Antibody recognition of an acidic site on a Nudix hydrolase

One loop glutamate stood out on the target, a Nudix hydrolase domain-containing protein from Bacillaceae: the starting antibody Fv met it with a lysine, an arginine and the backbone of CDR-H3. None of these binders was made or assayed, so all structures and binding effects are predictions.

Target sequence: MKEYVVGLIFDNNMEHVLMLKRAKEPYGDLYNGVGGKIEPTESPKEAMIRETEEEIGLTPEFFTKTNHLLSLTLPTSVQLEVFYSILNVDKETLIFEKETREGILEWLSIKEDNLLDASNSLIAGDGNIAYFTQFALNLENK

Starting Fv: VH: DVKLQESGGGLVQPGGSLKLSCAASGFTFSSYDMSWVRQTPEKRLEWVAYIKRDGSETYYPDTVKGRFTISRDNAKNTLYLQMNSLKEDTAMYYCAREYSGHLLQTAMNVWGAGTTVTVSS VL: DIQMTQSPSSLSASLGGKVTITCKASQDIKKLLAWYQHKPGKGPRLLIHYASLLPPGIPSRFSGSGSGRDYSFSISNLEPEDIATYYCLQFYSGNTFGGGTKLEIK

In silico complex, binder last:
Amino acid sequence: MKEYVVGLIFDNNMEHVLMLKRAKEPYGDLYNGVGGKIEPTESPKEAMIRETEEEIGLTPEFFTKTNHLLSLTLPTSVQLEVFYSILNVDKETLIFEKETREGILEWLSIKEDNLLDASNSLIAGDGNIAYFTQFALNLENK
Amino acid sequence: DVKLQESGGGLVQPGGSLKLSCAASGFTFSSYDMSWVRQTPEKRLEWVAYIKRDGSETYYPDTVKGRFTISRDNAKNTLYLQMNSLKEDTAMYYCAREYSGHLLQTAMNVWGAGTTVTVSS
Amino acid sequence: DIQMTQSPSSLSASLGGKVTITCKASQDIKKLLAWYQHKPGKGPRLLIHYASLLPPGIPSRFSGSGSGRDYSFSISNLEPEDIATYYCLQFYSGNTFGGGTKLEIK
Repeated sequence: MKEYVVGLIFDNNMEHVLMLKRAKEPYGDLYNGVGGKIEPTESPKEAMIRETEEEIGLTPEFFTKTNHLLSLTLPTSVQLEVFYSILNVDKETLIFEKETREGILEWLSIKEDNLLDASNSLIAGDGNIAYFTQFALNLENK
Repeated sequence: DVKLQESGGGLVQPGGSLKLSCAASGFTFSSYDMSWVRQTPEKRLEWVAYIKRDGSETYYPDTVKGRFTISRDNAKNTLYLQMNSLKEDTAMYYCAREYSGHLLQTAMNVWGAGTTVTVSS
Repeated sequence: DIQMTQSPSSLSASLGGKVTITCKASQDIKKLLAWYQHKPGKGPRLLIHYASLLPPGIPSRFSGSGSGRDYSFSISNLEPEDIATYYCLQFYSGNTFGGGTKLEIK
């Protein structure tokens, strides 16, 4: 069983999600959350914190919270631990390197970019990101 | 845990050269931009060099541009500062980790204890 | 170049007290300001990031605030370990440190 984390990073009012548009297959030109493999000595939360720091440069103080959302076992015998984080600063204060070899880092509007539409063909995960986003919004009464 | 250790400081004559090293451990060195900062005898802190995590870009203030060269060896987890044409450069030199995966503007969040460079005739 | 004016250059305070240090930037730095503690023989320690954010492990008696050009840093419930020199850093454009504030406990 391979174990991974994925994180949804919301702006402080939970109107936007920070997404990575992957440059390479199998996820080419699709938006996904921040994440990666859980290392043998890490808890899932430790892995999420490490991947967030390494991939985008945000440490825990940038968030009011980082919560485990759910665990998902995929058909490929992959265990996925899903987290969400809420920014403790206005997203406009954060300037990211937009284009990287791994892809493009962008804020997507939950409403205007249709992140809650499970059929959204621009989003990775076959609709799962839409459900994760809606679940996080529900937990935060949004 | 996360650690930076500078070495290579010493006494050097004006016009001389010196190369500083900084050994990194406890984190994925190749994921972080790095800087050198010095503290002058007057206790002022001055940034003197910056390097991107892949080594593709370097930046210097005018006071050292053309004389100092920052470089890194990601396979050895080591940062370097080549200092040439030394003059009013006496200071404690610190190796510092920027916190800039894809975030372009960060402070330095991890520092070494420093190494002393003395330029005297 | 962005200039940082830090005040005061030194101050003396009592244990259990509160002190405030200020930095003024020559232009709007959009809260891209950090506060450091520096003790002899050690590297600087990041206390405050992005004007007001407390990195993991930093006690809540340290605080920062401000926007635009004007920034403040405070230490409440002063302890003997707080004897140090404190610096602000702007990282909006290049990197510029303030001149430092030497804190003594009387």

Numbering runs sequentially along each chain. Binder residues carry VH or VL, and the rest are the target's. The glutamate, Glu97, formed salt bridges with VH Lys52 and VH Arg53. VH His102, VH Leu103 and VH Leu104 lay between the stretches Glu55 to Gly57 and Leu94 to Glu97, while VL His49, VL Tyr50 and VL Leu53 gathered around Phe62.

The first candidate, VH D33H/G101N with VL L54R, seemed to help predicted binding and became the running best. Its new side chains only grazed the target. Elsewhere, hydrogen bonds appeared from VH Ser100 to the Gly57 backbone, VH His102 to Glu102 and VL His49 to Glu61, while VH Tyr32 lost its bond to Glu53. A more positive binder may have suited the acidic surface, but no mutation was isolated.

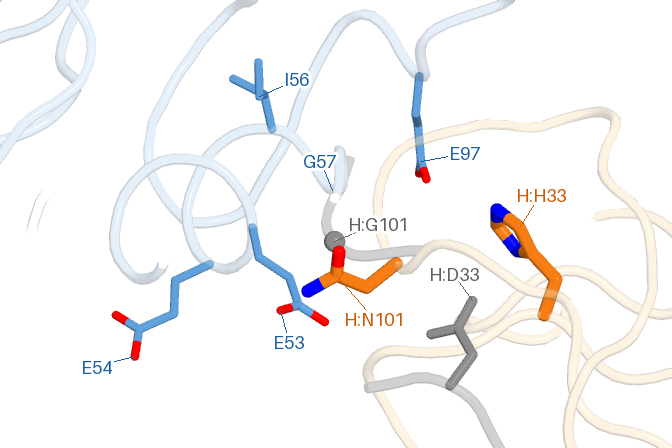
VH G101N/D33H, with old side chains in gray, new ones in orange, and target residues including Glu53, Glu54 and Glu97 in blue. The close-ups each come from a single predicted structure, whose polar contacts are dashed; the text counts only contacts that most of the models share.

VH R53G/N101Q with VL R54Q was roughly binding-neutral in the prediction and was not kept. The glycine gave up a salt bridge to Glu97, VL His49 let go of Glu61 and Phe62, and both glutamines stayed peripheral. The contacts did not explain why these losses cost so little.

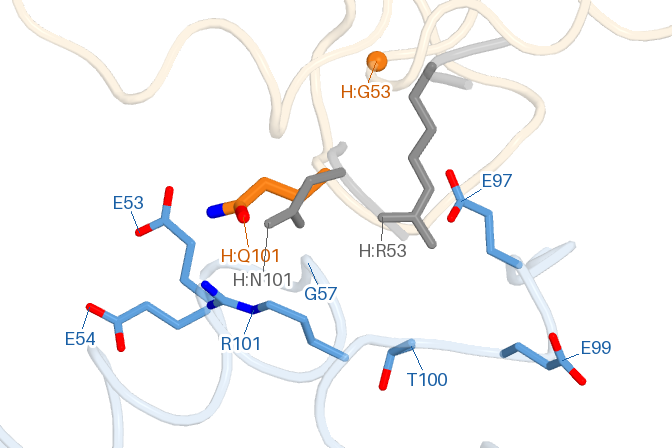
VH N101Q/R53G near target Glu53, Glu54, Gly57 and Glu97.

When VH H102W/L103V and VL H49M were introduced, the prediction was looser binding than the running best. Tryptophan packed more broadly but lacked histidine's hydrogen bonds to Glu102 and the Glu55 backbone. The shorter valine no longer reached Leu58, and methionine kept Phe62 but lost the bond to Glu61. New contacts, including a salt bridge from VL Lys31 to Asp90, apparently did not compensate.

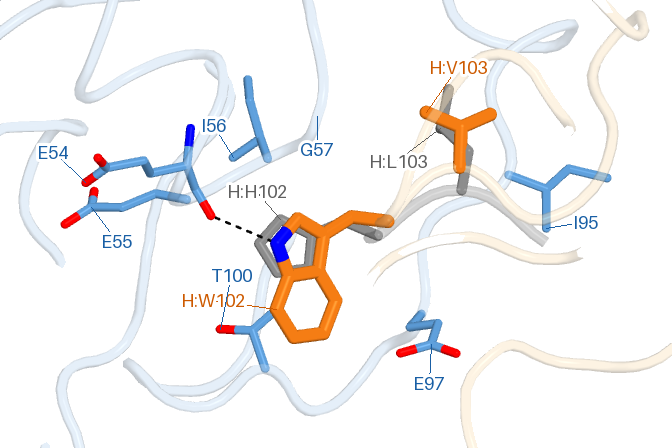
VH H102W/L103V with target Glu54 to Gly57, Ile95 and Glu97.

VH Y99F/H102L with VL R54L rendered the modelled binder less sticky toward the target and was dropped. Phenylalanine exchanged hydrogen bonds to Thr59 and Glu61 for packing against Thr59 and Phe62, and the VL reversion removed a positive charge near Glu61. VH Leu102 packed where histidine had, but its hydrocarbon side chain could not bond to Glu102 or the backbone of Glu54 and Glu55, a plausible part of the loss.

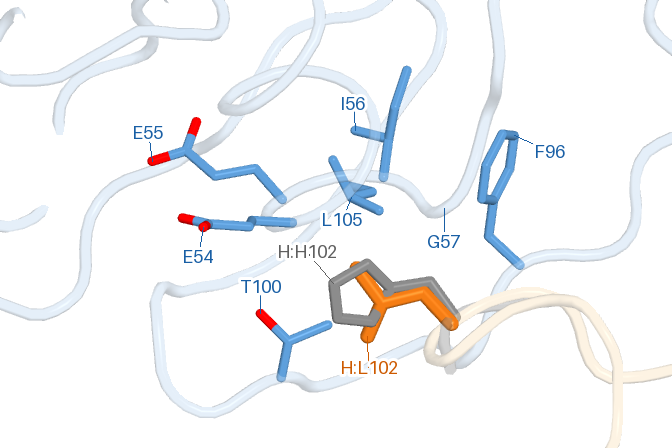
VH H102L with target Glu54 to Gly57, Phe96 and Thr100.

Within the binder, VH L104F with VL L53N greatly decreased predicted affinity. VH Leu104 had rested along Ile95, Phe96 and Glu97, and VL Leu53 against Glu61, Phe62 and Val89. The candidate could not be placed reliably, so crowding by the ring, or a polar amide in a greasy contact, remained conjecture.

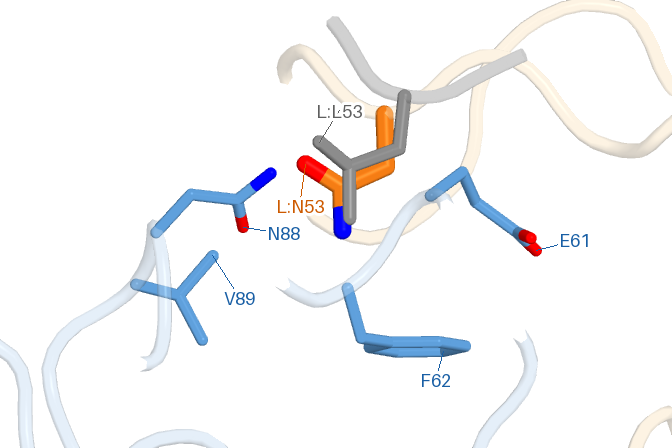
VL L53N beside target Glu61, Phe62, Asn88 and Val89.

The VH Y99R/S100I change seemed to hurt predicted binding severely, although arginine kept a hydrogen bond to Thr59 and formed a salt bridge with Glu61. Isoleucine still touched Gly57 but lacked serine's hydroxyl for bonding to its backbone. These contacts hardly accounted for so large a loss; perhaps the loop accommodated the added bulk or charge poorly.

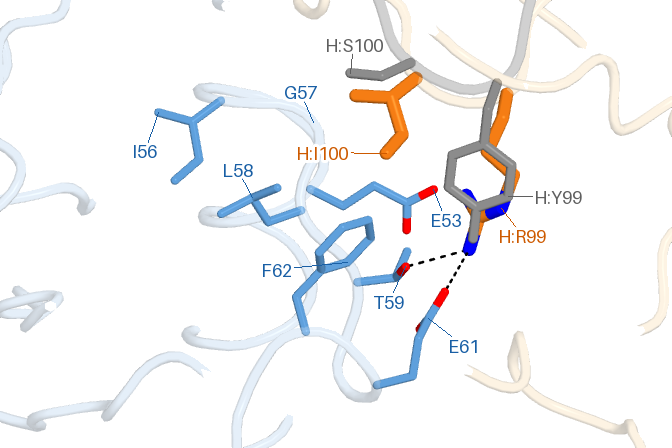
VH Y99R/S100I with target Gly57, Thr59, Glu61 and Phe62.

VH H102M/L103S with VL P55Y was a large loss for computed binding and yielded no dependable complex. The mutations removed histidine's polar ring, the leucine that had covered Leu58, Leu94 and Phe96, and a proline skirting Glu61. A small, polar serine probably suited that hydrophobic patch badly, though the blame could not be divided.

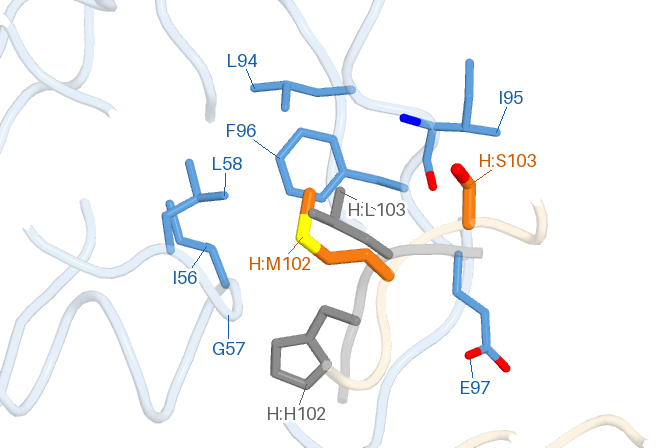
VH H102M/L103S laid onto the earlier design's pose, with target Ile56 to Leu58 and Leu94 to Glu97.

Introducing VH H102L/L103M with VL L53R gave far looser predicted binding. With the placement again uncertain, the new contacts were unknown. The loss of histidine's side-chain hydrogen bonds may have contributed, as may a charge where VL Leu53 had lain against Phe62 and Val89, even with Glu61 nearby.

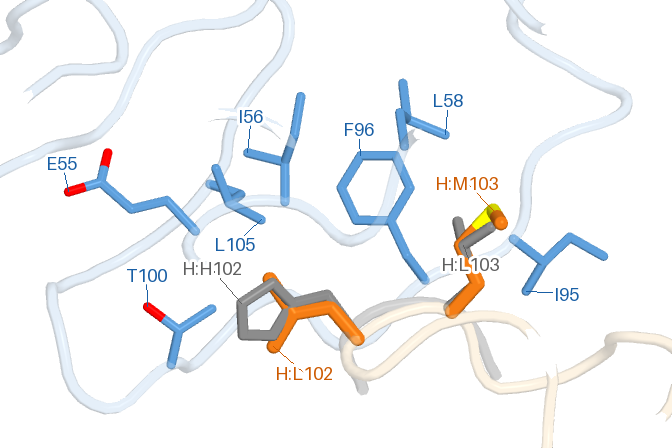
VH H102L/L103M with target Glu55, Ile56, Leu58 and Phe96.

VH S100R with VL L32A/Y50F left the binder far less sticky in the prediction. Arginine leaned on Glu54 in place of serine's hold on Gly57, alanine fell short of Thr93, and VL His49 lost Glu61 and Phe62. Phenylalanine preserved tyrosine's packing, so suspicion fell more on the other two mutations.

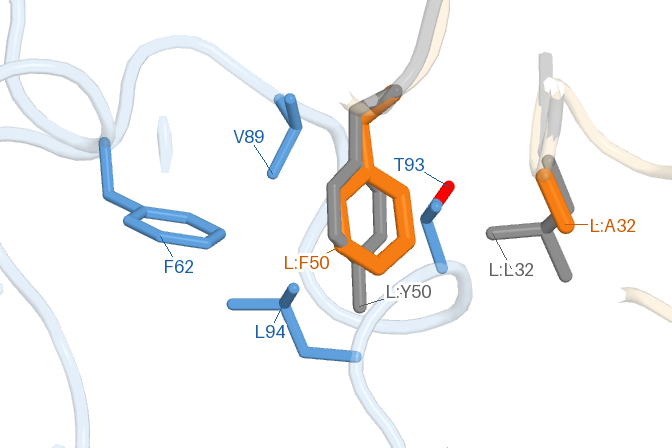
VL Y50F/L32A beside target Phe62, Val89, Thr93 and Leu94.

Together, VH L104Y and VL H49G/Y50E sharply decreased the binder's computed affinity, and no trustworthy arrangement emerged. The old side chains had covered Ile95 to Glu97, bonded to Glu61 and flanked Phe62. Removing both rings from Phe62 while bringing a carboxylate to an acidic site was probably costly, and the bulkier VH Tyr104 may have added strain.

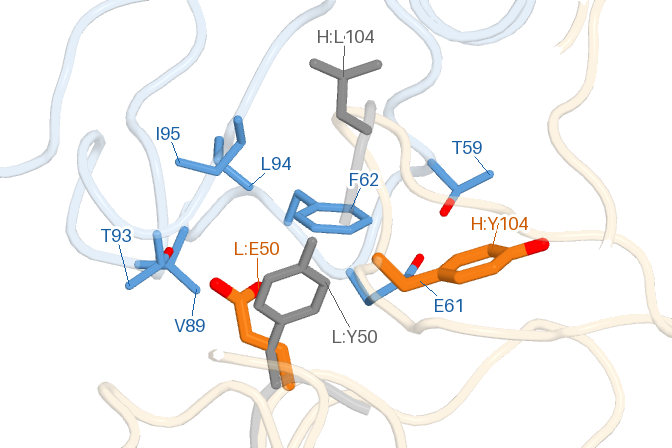
VL Y50E and VH L104Y laid onto the earlier design's pose, with target Glu61, Phe62 and Thr93 to Ile95.

The VH N101G/Q105K change seemed to help in the prediction, and this candidate replaced the first as the running best. The restored glycine only brushed Glu97, and lysine, like glutamine before it, only brushed Ile95. The hydrogen bonds from VH Ser100 to Gly57 and VH His102 to Glu102 disappeared, so direct contacts did not explain the gain. Longer-range attraction between lysine and the acidic site was one possibility.

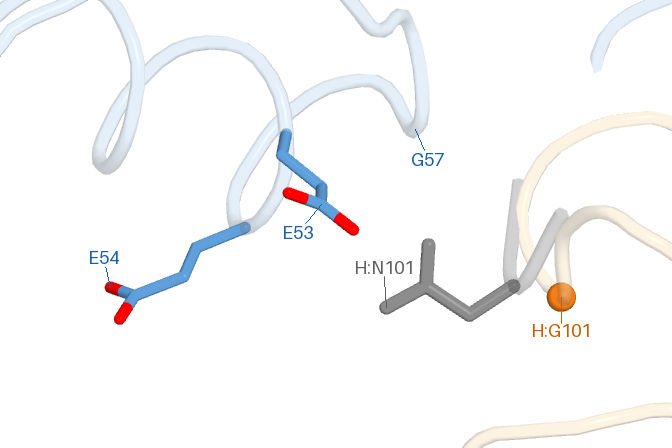
VH N101G near target Glu53, Glu54 and Gly57.

VH Y99D with VL L32S/Y50L was a heavy loss for predicted binding, leaving the geometry unresolved. Aspartate replaced a tyrosine that had bonded to Thr59 and Glu61, where it might have been repelled. The VL mutations shrank side chains that had covered Phe62, Thr93 and Leu94.

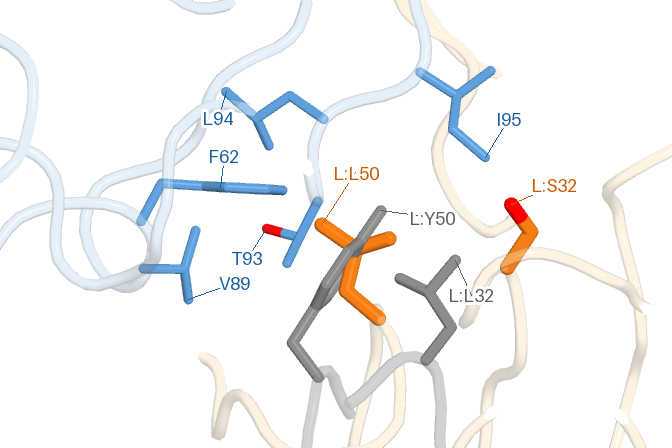
VL Y50L/L32S with target Phe62, Val89 and Thr93 to Ile95.

When VH Y99F and VL K31T/Y50F were introduced, modelled binding tightened, and all three were carried forward. VH Phe99 traded tyrosine's hydrogen bonds for packing against Thr59 and Phe62, while VL Phe50 retained Phe62, Thr93 and Leu94. VL Thr31 grazed Thr93, where lysine had grazed Asp90. A less polar enclosure may have suited Phe62. The result also suggested that the earlier loss involving VH Y99F owed more to its companion mutations.

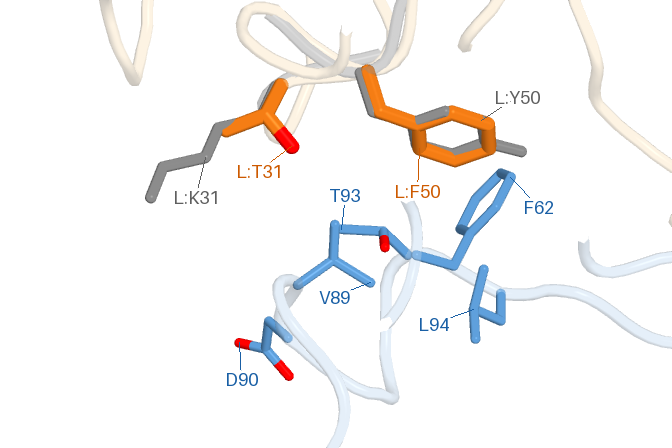
VL Y50F/K31T beside target Phe62, Asp90, Thr93 and Leu94.

VH L103I with VL P56H rendered the modelled binder about as sticky as the new running best, which stood. Isoleucine kept Phe96 and exchanged Leu94 for Leu58, apparently an even trade within one hydrophobic patch. Histidine, like the proline it replaced, made only glancing contact with Glu61.

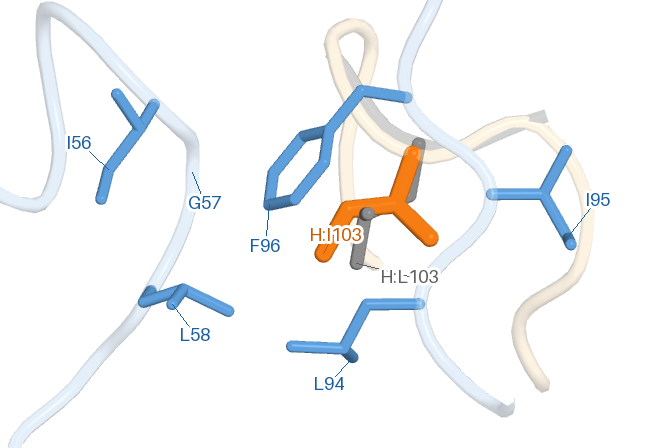
VH L103I among target Leu58, Leu94, Ile95 and Phe96.

Within the binder, VH L103M with VL P55Q did not appreciably alter predicted affinity and was not kept. Methionine added Leu58 and Ile95 to leucine's contacts, and glutamine hydrogen-bonded to Glu61. These gains may have been offset as VH Arg53 lost its salt bridge to Glu97 and VH Leu104 slipped off Phe96.

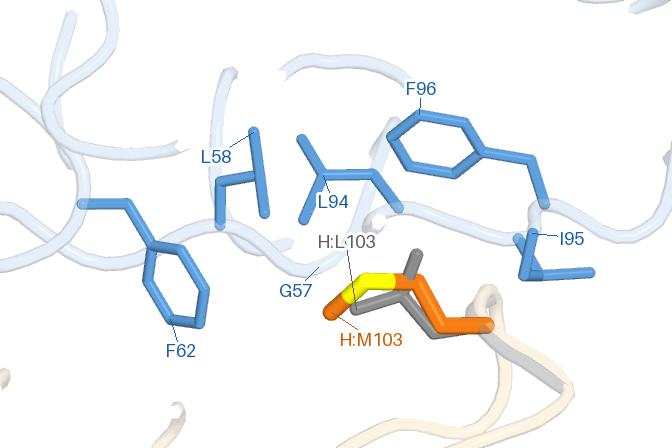
VH L103M among target Leu58, Phe62 and Leu94 to Phe96.

The best design overall carried VH D33H/Y99F/Q105K and VL K31T/Y50F/L54R. It was predicted to bind far better than the start, through a confidently modelled interface.

Final Fv: VH: DVKLQESGGGLVQPGGSLKLSCAASGFTFSSYHMSWVRQTPEKRLEWVAYIKRDGSETYYPDTVKGRFTISRDNAKNTLYLQMNSLKEDTAMYYCAREFSGHLLKTAMNVWGAGTTVTVSS VL: DIQMTQSPSSLSASLGGKVTITCKASQDIKTLLAWYQHKPGKGPRLLIHFASLRPPGIPSRFSGSGSGRDYSFSISNLEPEDIATYYCLQFYSGNTFGGGTKLEIK

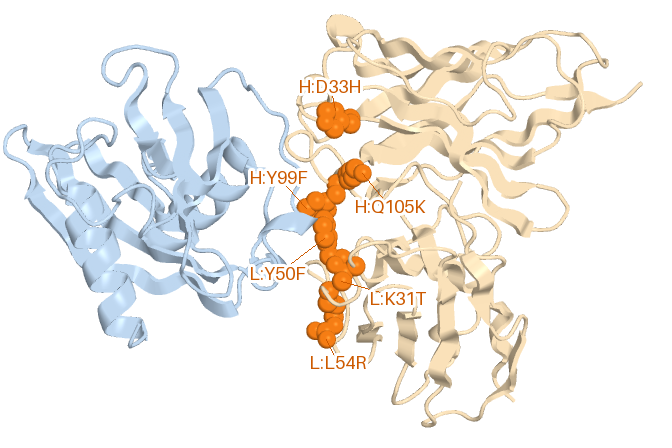
The whole final complex, with the target pale blue, the binder pale orange and side chains that differ from the start as orange spheres.

The predictions favored an interface built on VH residues 102 to 104, whose backbone paired with Glu97 and Ile95. VH His102 supplied both packing and hydrogen bonds to the backbone of Glu54 and Glu55. VH position 103 called for a sizeable hydrophobic side chain against Phe96, with leucine, isoleucine and methionine all accommodated, and VH position 104 fared best as leucine. Around Phe62, the preferred set was VH Phe99, VL His49, VL Phe50 and VL Leu53, with VL Leu32 on Thr93. VH Lys52 and VH Arg53 faced Glu97, though the arginine appeared dispensable.

Positive charge at the rim accompanied gains, whereas charged replacements at VH 99, VH 100, VL 50 or VL 53 accompanied large losses. The predictions also argued against replacing VH His102, enlarging VH Ser100, or putting an aromatic ring at VH 104. Because every candidate combined mutations, each of these preferences remained an inference from their joint effects.